Scientist: The target is a putative universal stress protein (Usp) from Mycobacteriales. Its site combines strands, helices and loops, including the N-terminus, and the binder is a nanobody.

Target: MSVILSYVPTVEGRGALAFGFSEAHMRATDLVVIADGNSASADGFEAELQSAREEADAAGVDYRIARNEPGRSHADNLIDASYDSAAELLVLGMRRRSPVGKLLMGSVAQRVLLEAQCPVVGVKPPVAAEV

Starting nanobody: QVQLVESGGGSVQAGGSLRLSCAASGSVSSIGSAGWYRQAPGKQRELVAAIGSTGRTNYADFVKGRFTISRDNAKNTVYLQMNSLKPEDTAVYYCKALISTDKNSPDAEWYWGQGTQVTVSS

Here is the predicted structure of the unmutated complex.
């Protein structure tokens, strides 16, 4: 089984990186990073992965970066990966509550929570990271 | 350049056995996650079994106890041993695998095989 990590270049997506690597390390399994096609080409992407890996104290966590299939949504790729990878856990980033107290859940998170074939964990950014 | 090639399909009577193979060829460094899917006429493609790079497995409820997925990393090959076959198992079986082509890069891509027909007669 693998840990699946949803990566997008947003505060929410970056906040999930360290957790994904830490879980793969603790579970002694590999990590499959599902990157939105645009995020996979971003110049800072590899630096963010390396930083999260170091932060998790997970030297030697085996990971692969799988790009979204052309013509399929990021949610579709995450749901497919939950089947394809014998996934133990799917990790995705979530926003904190809005000032009006309503949880703002994007369409990707909603579909993944409803349709993935494994446990799903939503990771919120640390409060201090917003400074 | 990378291809997944399934073999081992065919016709068998109910209660029989088949062993499917899925070999990755071309510039392959390693196989990550891999699995077997099937599609019967008029039905959606459905997961049969999956195996992670560490050898951990997951099975669809309808095949538990009859089928066994395994892998041979030295041969870049994934197997599906199918026992106690039923007519309901008649379908085209597809291999899907996450393939790395450069050991110095974390980049990988998903590949599908062309499929192999399994026919189970009553």
């Amino acid at each position: 089984m693998s840990v699946i990590l949803s990566y997008v270049p947003t505060v929410e997506g970056r906040g999930a990186l360290a957790f994904g690597f830490s879980e793969a390390h603790m579970r002694a399994t590999d990590l499959v990073v599902i990157a939105d096609g645009n995020s996979a080409s971003a110049d800072g992407f590899e630096a963010e992965l390396q930083s999260a890996r170091e932060e998790a104290d997970a030297a030697g966590v085996d990971y692969r970066i799988a790009r979204n299939e052309p013509g399929r949504s990021h949610a579709d790729n995450l749901i497919d990966a939950s089947y394809d990878s014998a996934a133990e856990l799917l990790v995705l980033g979530m926003r904190r509550r809005s000032p009006v107290g309503k949880l703002l859940m994007g369409s990707v998170a909603q579909r993944v929570l409803l349709e993935a074939q494994c446990p799903v964990v939503g990771v919120k950014p640390p409060v201090a990271a917003e400074v | 350049q990378v291809q997944l090639v399934e073999s081992g399909g065919g016709s068998v009577q109910a209660g029989g056995s088949l062993r499917l193979s899925c070999a990755a060829s071309g510039s392959v460094s390693s196989i990550g996650s891999a699995g077997w899917y099937r599609q019967a006429p008029g039905k959606q493609r459905e997961l049969v079994a999956a195996i992670g790079s560490t050898g951990r497995t997951n099975y669809a409820d309808f095949v538990k106890g009859r089928f066994t997925i395994s892998r041979d990393n030295a041969k870049n090959t994934v197997y599906l041993q199918m026992n106690s076959l039923k007519p309901e198992d008649t379908a085209v079986y597809y291999c899907k695998a996450l393939i790395s082509t450069d050991k110095n890069s974390p980049d990988a891509e998903w590949y599908w095989g062309q499929g192999t027909q399994v026919t189970v007669s009553s």

Colleague: All structures and outcomes here are computed, so experiments might show something different. Initially, the nanobody's CDR3 loop pairs with the target strand around I65, while CDR1, CDR2 and framework residues meet target D84, S85 and A86. Each design is compared with the parent sequence, the best one so far.

Scientist: Binder T54, in CDR2, only grazes target M1, A28, T29 and D30. What does T54S do?

Colleague: Predicted binding is essentially unchanged, so the swap is not kept. Serine hydrogen-bonds to the backbone of target M1, apparently without net benefit.

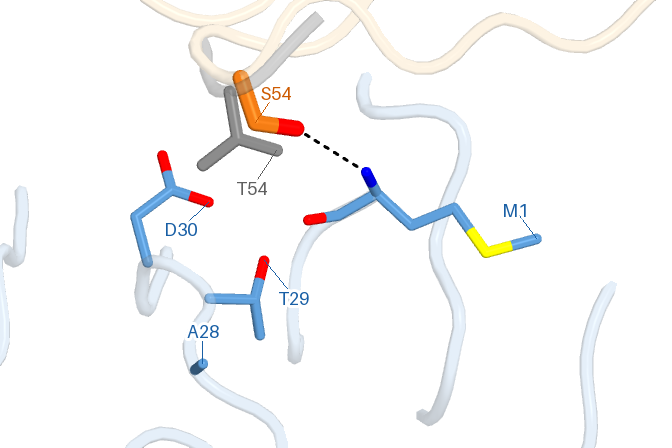
T54S near target M1, A28, T29 and D30, with the old side chain gray, the new one orange and target residues blue. Throughout, dashed lines are the polar contacts of just the one model drawn; the discussion ignores those that don't recur across predictions.

Scientist: What about G32S/L98I/P106N? Binder G32 brushes target R64, and L98 rests on target V32 and R64. Binder P106 lies against target Y63 and I65, sharing a backbone hydrogen bond with I65.

Colleague: That design ranks far lower and is dropped. No reliable pose emerges, so its contacts are unknown. Losing proline's rigidity might loosen the strand pairing, but the three effects cannot be separated.

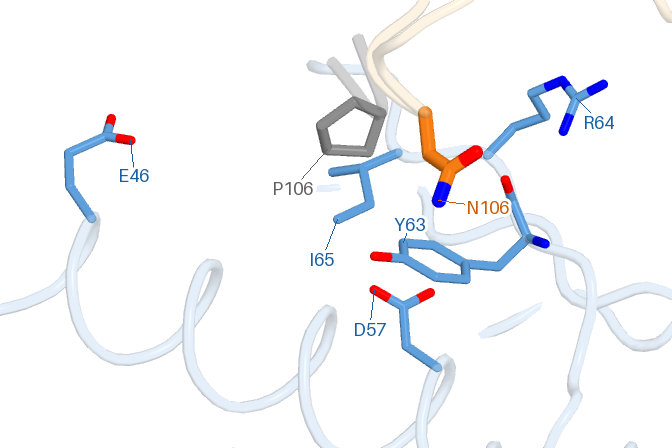
P106N with target Y63, R64 and I65.

Scientist: Binder G52, in CDR2, has little contact with target S85 and A86. How does G52S fare?

Colleague: It ranks higher and becomes the parent sequence. Serine sits against target M1, and binder R56 gains a hydrogen bond to the backbone of target A28, though binder L47 leaves target Y83. A small side chain probably helps seat CDR2 against the target's N-terminus.

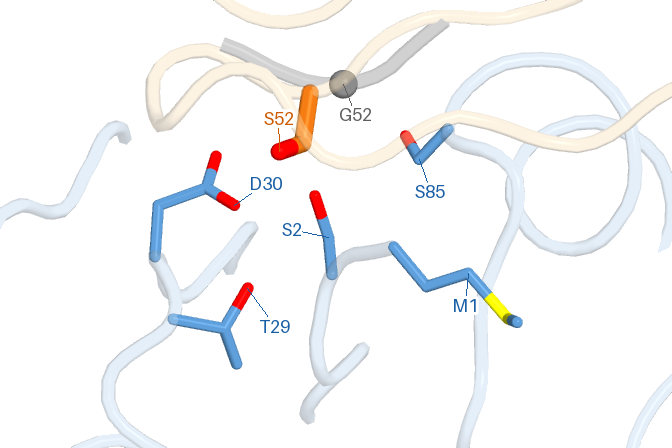
G52S with target M1, S2, T29, D30 and S85.

Scientist: In CDR3, binder S100 hydrogen-bonds to target R64, D107 grazes target I65, and E109 has no lasting contact. What comes of S100N/D107I/E109D?

Colleague: Predicted binding is improved, and all three swaps carry forward. N100 both hydrogen-bonds to and lies against target R64, I107 covers target I65 and R67, and D109 forms a salt bridge with that R67. Nonpolar contact beside a charge pair plausibly suits this strand, though no single swap can take the credit.

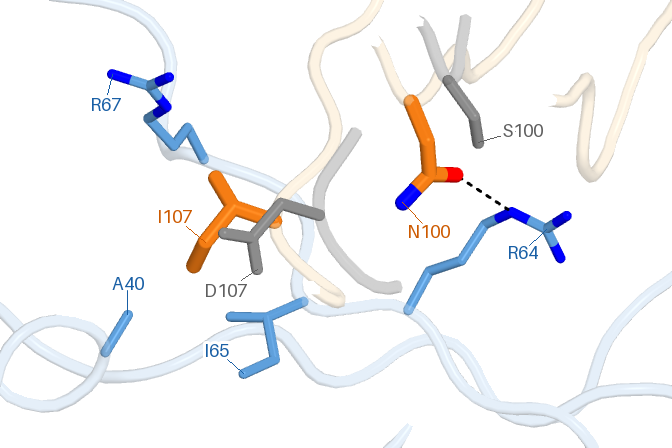
D107I and S100N with target A40, R64, I65 and R67.

Scientist: Binder S30, in CDR1, also hydrogen-bonds to target R64. What happens with S30A?

Colleague: The design ranks about the same, and serine stays. Alanine hardly reaches R64, and contacts shift elsewhere, suggesting that this hydrogen bond is dispensable.

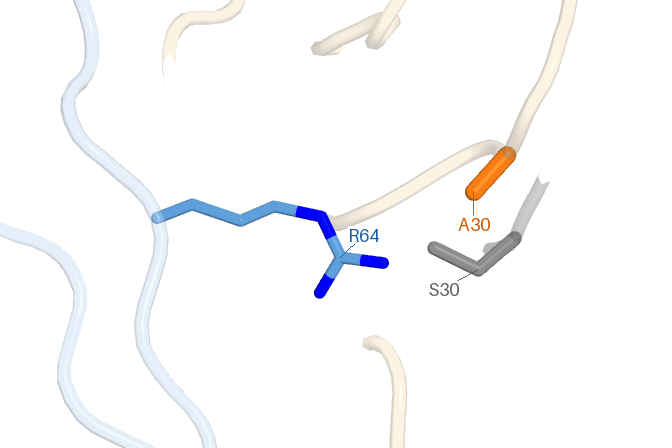
S30A with target R64.

Scientist: And G32E, at the CDR1 glycine that brushes target R64?

Colleague: It ranks worse, so glycine remains. Glutamate makes a salt bridge with R64, but hydrogen bonds from binder S30 to R64 and binder S33 to target S2 disappear. Accommodating the side chain may cost more than the charge pair returns.

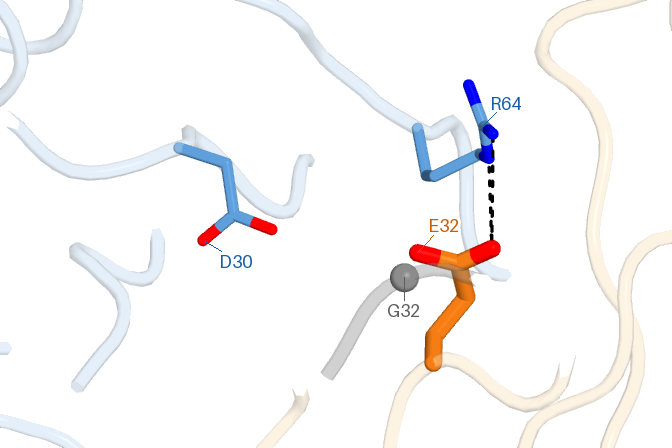
G32E with target D30 and R64.

Scientist: Binder A50, in CDR2, now lightly touches target M1, S85 and A86. What does A50S give?

Colleague: Predicted binding is reduced, and the swap is discarded. Serine contacts target D84, while binder Y37 trades hydrogen bonds to the backbone of target D84 and S85 for one to the D84 side chain. A hydroxyl may be awkward to bury here.

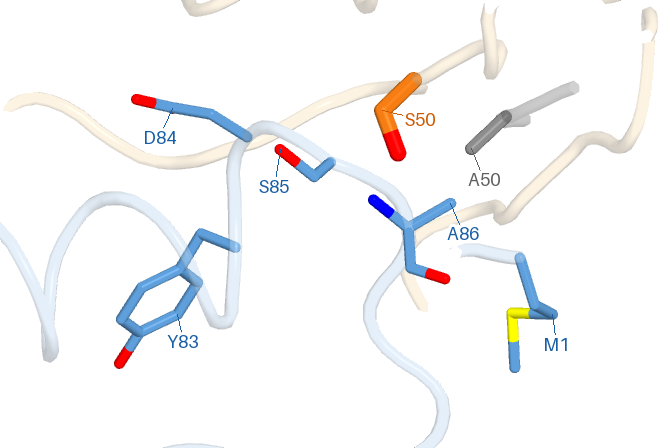
A50S with target M1, Y83, D84, S85 and A86.

Scientist: Binder R56, in CDR2, lies along target R27, A28 and T29, hydrogen-bonds to the backbones of target M1 and R27, and pairs with target E88. What about R56Y?

Colleague: It ranks level with the parent sequence, which stands. Tyrosine simply rests on target M1, so arginine's many contacts seem to bring little net benefit.

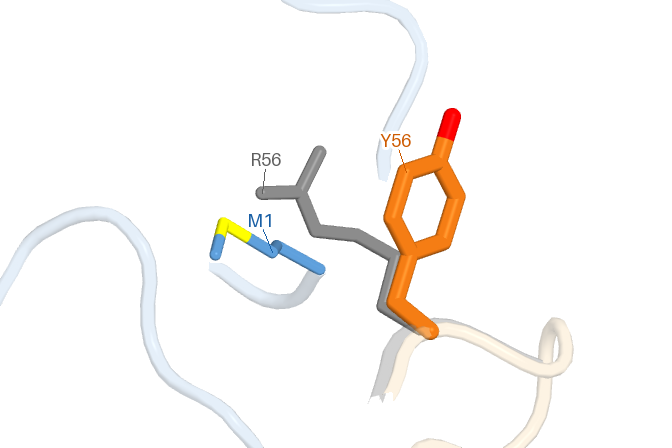
R56Y with target M1, the old binder overlaid on the new pose.

Scientist: Binder S33, in CDR1, hydrogen-bonds to target S2. How does S33R do?

Colleague: It ranks far worse and is set aside. Arginine contacts target A86 and forms a salt bridge with target D84, but binder Y37 loses its bonds to the target backbone and binder S52 comes off target M1. The long side chain probably crowds its neighbors.

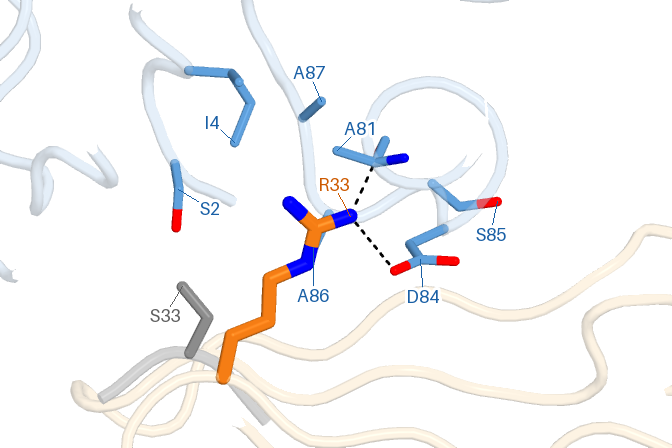
S33R with target S2, D84, S85 and A86.

Scientist: Suppose it comes as S33R/S52P/D109H. Besides the S33 bond, the parent sequence has S52 touching target M1 and bonding to target T29, and D109 paired with target R67.

Colleague: This design ranks lower, and none of it is kept. R33 hydrogen-bonds to the backbone of target S85, P52 only skims the target, and H109 touches target R67 without the salt bridge. The lost polar contacts may matter, but the blame cannot be assigned to one swap.

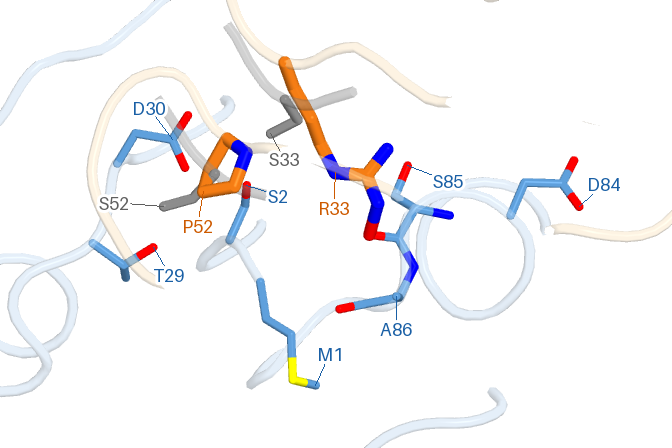
S33R and S52P with target M1, S2, T29, D30 and S85.

Scientist: R56G removes the binder side chain that spans target R27 to T29 and reaches target E88. What follows?

Colleague: Predicted binding is improved, making this the parent sequence. Glycine scarcely touches target M1 and A86, but binder S33 now bonds to and rests on target S85, and binder Y37 bonds to target D84. Those contacts also appear with tyrosine, so they don't explain the gain. Perhaps the absence of bulk, or a freer backbone, lets CDR2 settle.

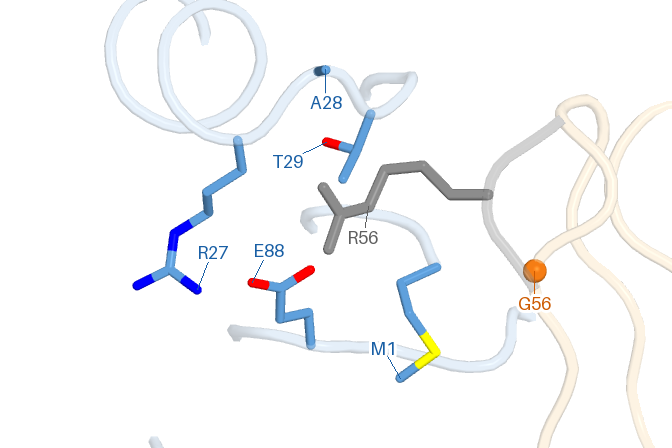
R56G with target M1, R27, A28, T29 and E88.

Scientist: Binder G32 still only brushes target R64. What does G32K do?

Colleague: Predicted binding is greatly reduced, so glycine stays. Lysine presses against R64, which loses its hydrogen bonds to binder S30 and N100. Since glutamate also ranks lower, bulk is a likely problem, with like charges perhaps adding to it.

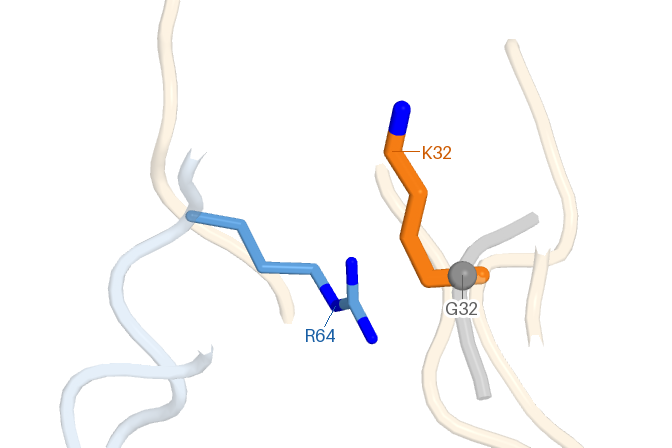
G32K with target R64.

Scientist: Consider G32Q/S52V/I107M. Binder G32 is beside target R64, S52 touches target M1 and bonds to its backbone, and I107 covers target I65 and R67.

Colleague: The combination ranks worse and is dropped. Q32 contacts target V32 and R64, V52 meets target M1, S85 and A86, and M107 additionally reaches target A40. However, valine cannot make serine's hydrogen bond, and binder S33 loses target S85. Crowding at binder position 32 would fit the other designs, though it isn't isolated here.

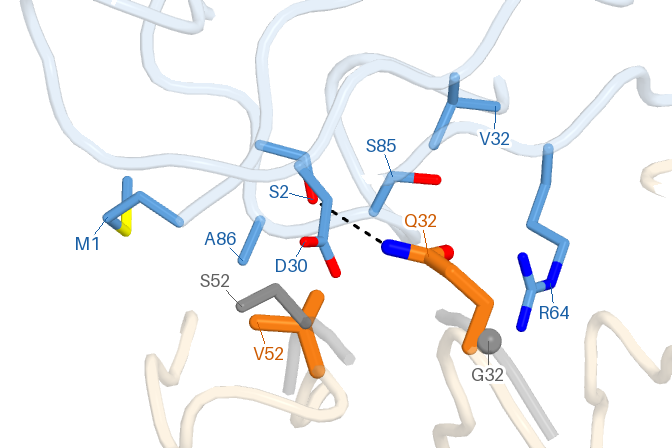
S52V and G32Q with target M1, V32, R64, S85 and A86.

Scientist: Binder S33 now rests on target S85 and hydrogen-bonds to it. What about S33K?

Colleague: It ranks far lower, and serine is retained. Lysine forms a salt bridge with target D84, but binder A50, S52 and K96 all lose packing. As with arginine, a long cation seems to disrupt a patch that suits a small residue.

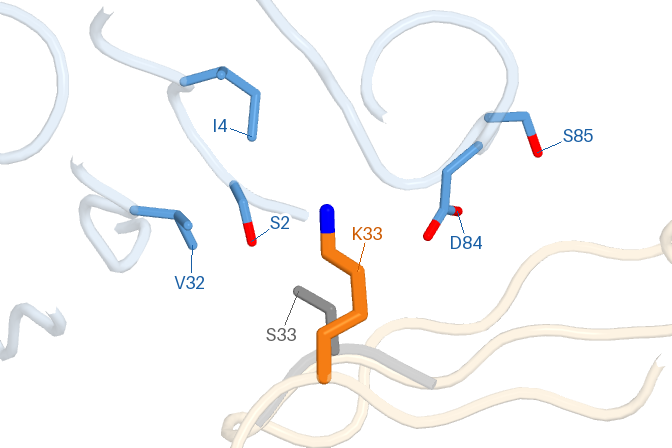
S33K with target S2, I4, V32, D84 and S85.

Scientist: Binder K96, in CDR3, forms salt bridges with target E69 and D84. How does K96D compare?

Colleague: Predicted binding is reduced, so lysine stays. The pose shifts, and aspartate bonds to the backbone of target S85 while sitting close to D84. Replacing two attractions with a repulsion is the likely cause.

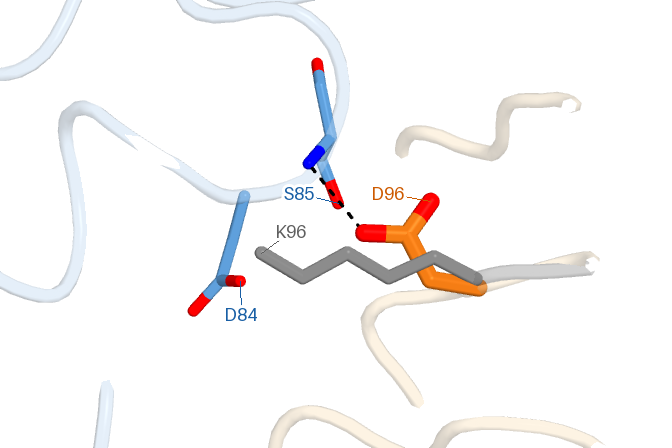
K96D with target D84 and S85, the old binder overlaid on the new pose.

Scientist: Binder N58, in CDR2, lies against target A86. And with N58W?

Colleague: Predicted binding is about unchanged, and the parent sequence stands. Tryptophan keeps A86 and reaches target Q117, so there appears to be room for bulk but little reward.

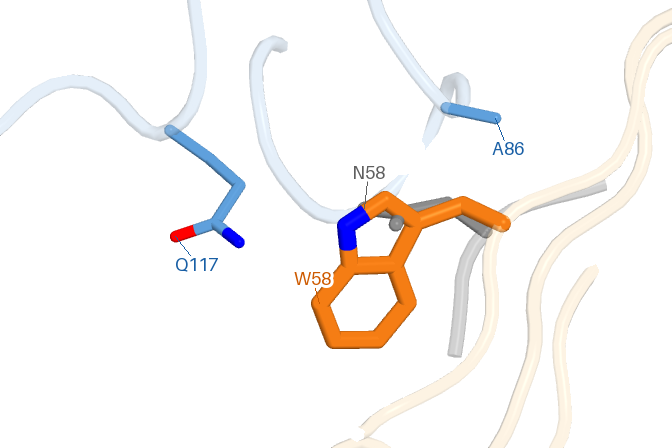
N58W with target A86 and Q117.

Scientist: Binder A50 now sits on target A86 too. What does A50V bring?

Colleague: The design ranks about equally and is not adopted. Valine adds contact with target D84, while binder N58 loses A86 and binder I107 loses target R67. Given the serine result, this position may prefer small nonpolar groups.

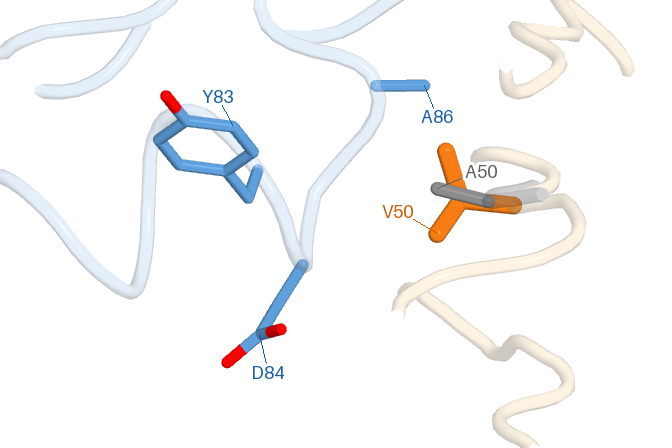
A50V with target Y83, D84 and A86.

Scientist: Binder A108, in CDR3, pairs its backbone with those of target I65 and R67. What happens with A108M?

Colleague: It ranks far worse, so alanine remains. The backbone bonds persist and methionine leans on target R64, but binder S30 loses its bond to R64, and binder A50 and K96 lose packing. The larger side chain may push the surrounding interface out of place.

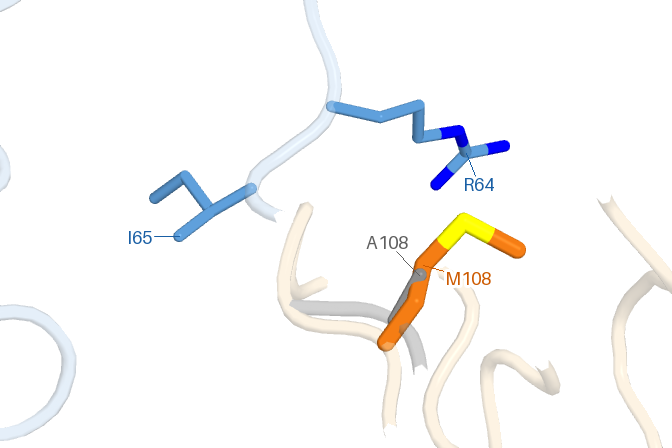
A108M with target R64 and I65.

Scientist: Which design comes out best overall?

Colleague: The one carrying G52S/R56G/S100N/D107I/E109D. It ranks far higher than the start, and its interface is predicted with confidence.

Final nanobody: QVQLVESGGGSVQAGGSLRLSCAASGSVSSIGSAGWYRQAPGKQRELVAAISSTGGTNYADFVKGRFTISRDNAKNTVYLQMNSLKPEDTAVYYCKALINTDKNSPIADWYWGQGTQVTVSS

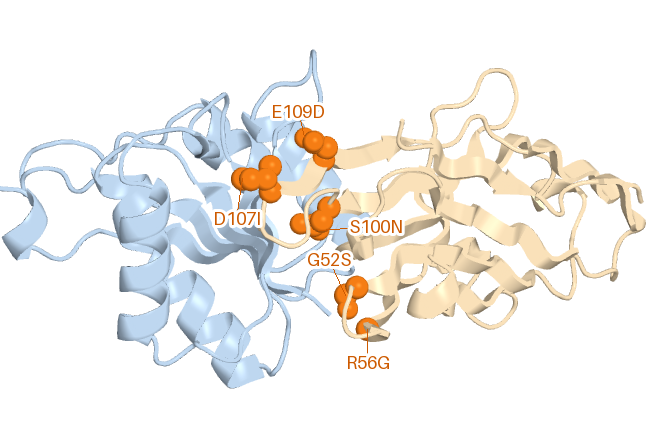
The final complex, with the target pale blue, the binder pale orange and side chains that differ from the start as orange spheres.

Scientist: So what does this target want from a binder?

Colleague: The predictions favor a CDR3 that pairs its backbone with target I65 and R67, using P106 and a small A108. Around that, they favor polar N100 at target R64, nonpolar I107 over target I65 and acidic D109 at target R67, supported as a group. Binder K96 supplies a positive charge for target E69 and D84, with binder Y37 and W110 also meeting D84.

In the other binder loops, they favor small residues: glycine at 32 and 56, serine at 33 and 52 facing target S85 and M1, and alanine or valine at 50. They disfavor bulk at binder positions 32 and 108, long cations at 33 and an acid at 96. A new salt bridge that displaces neighboring contacts tends to reduce predicted binding here.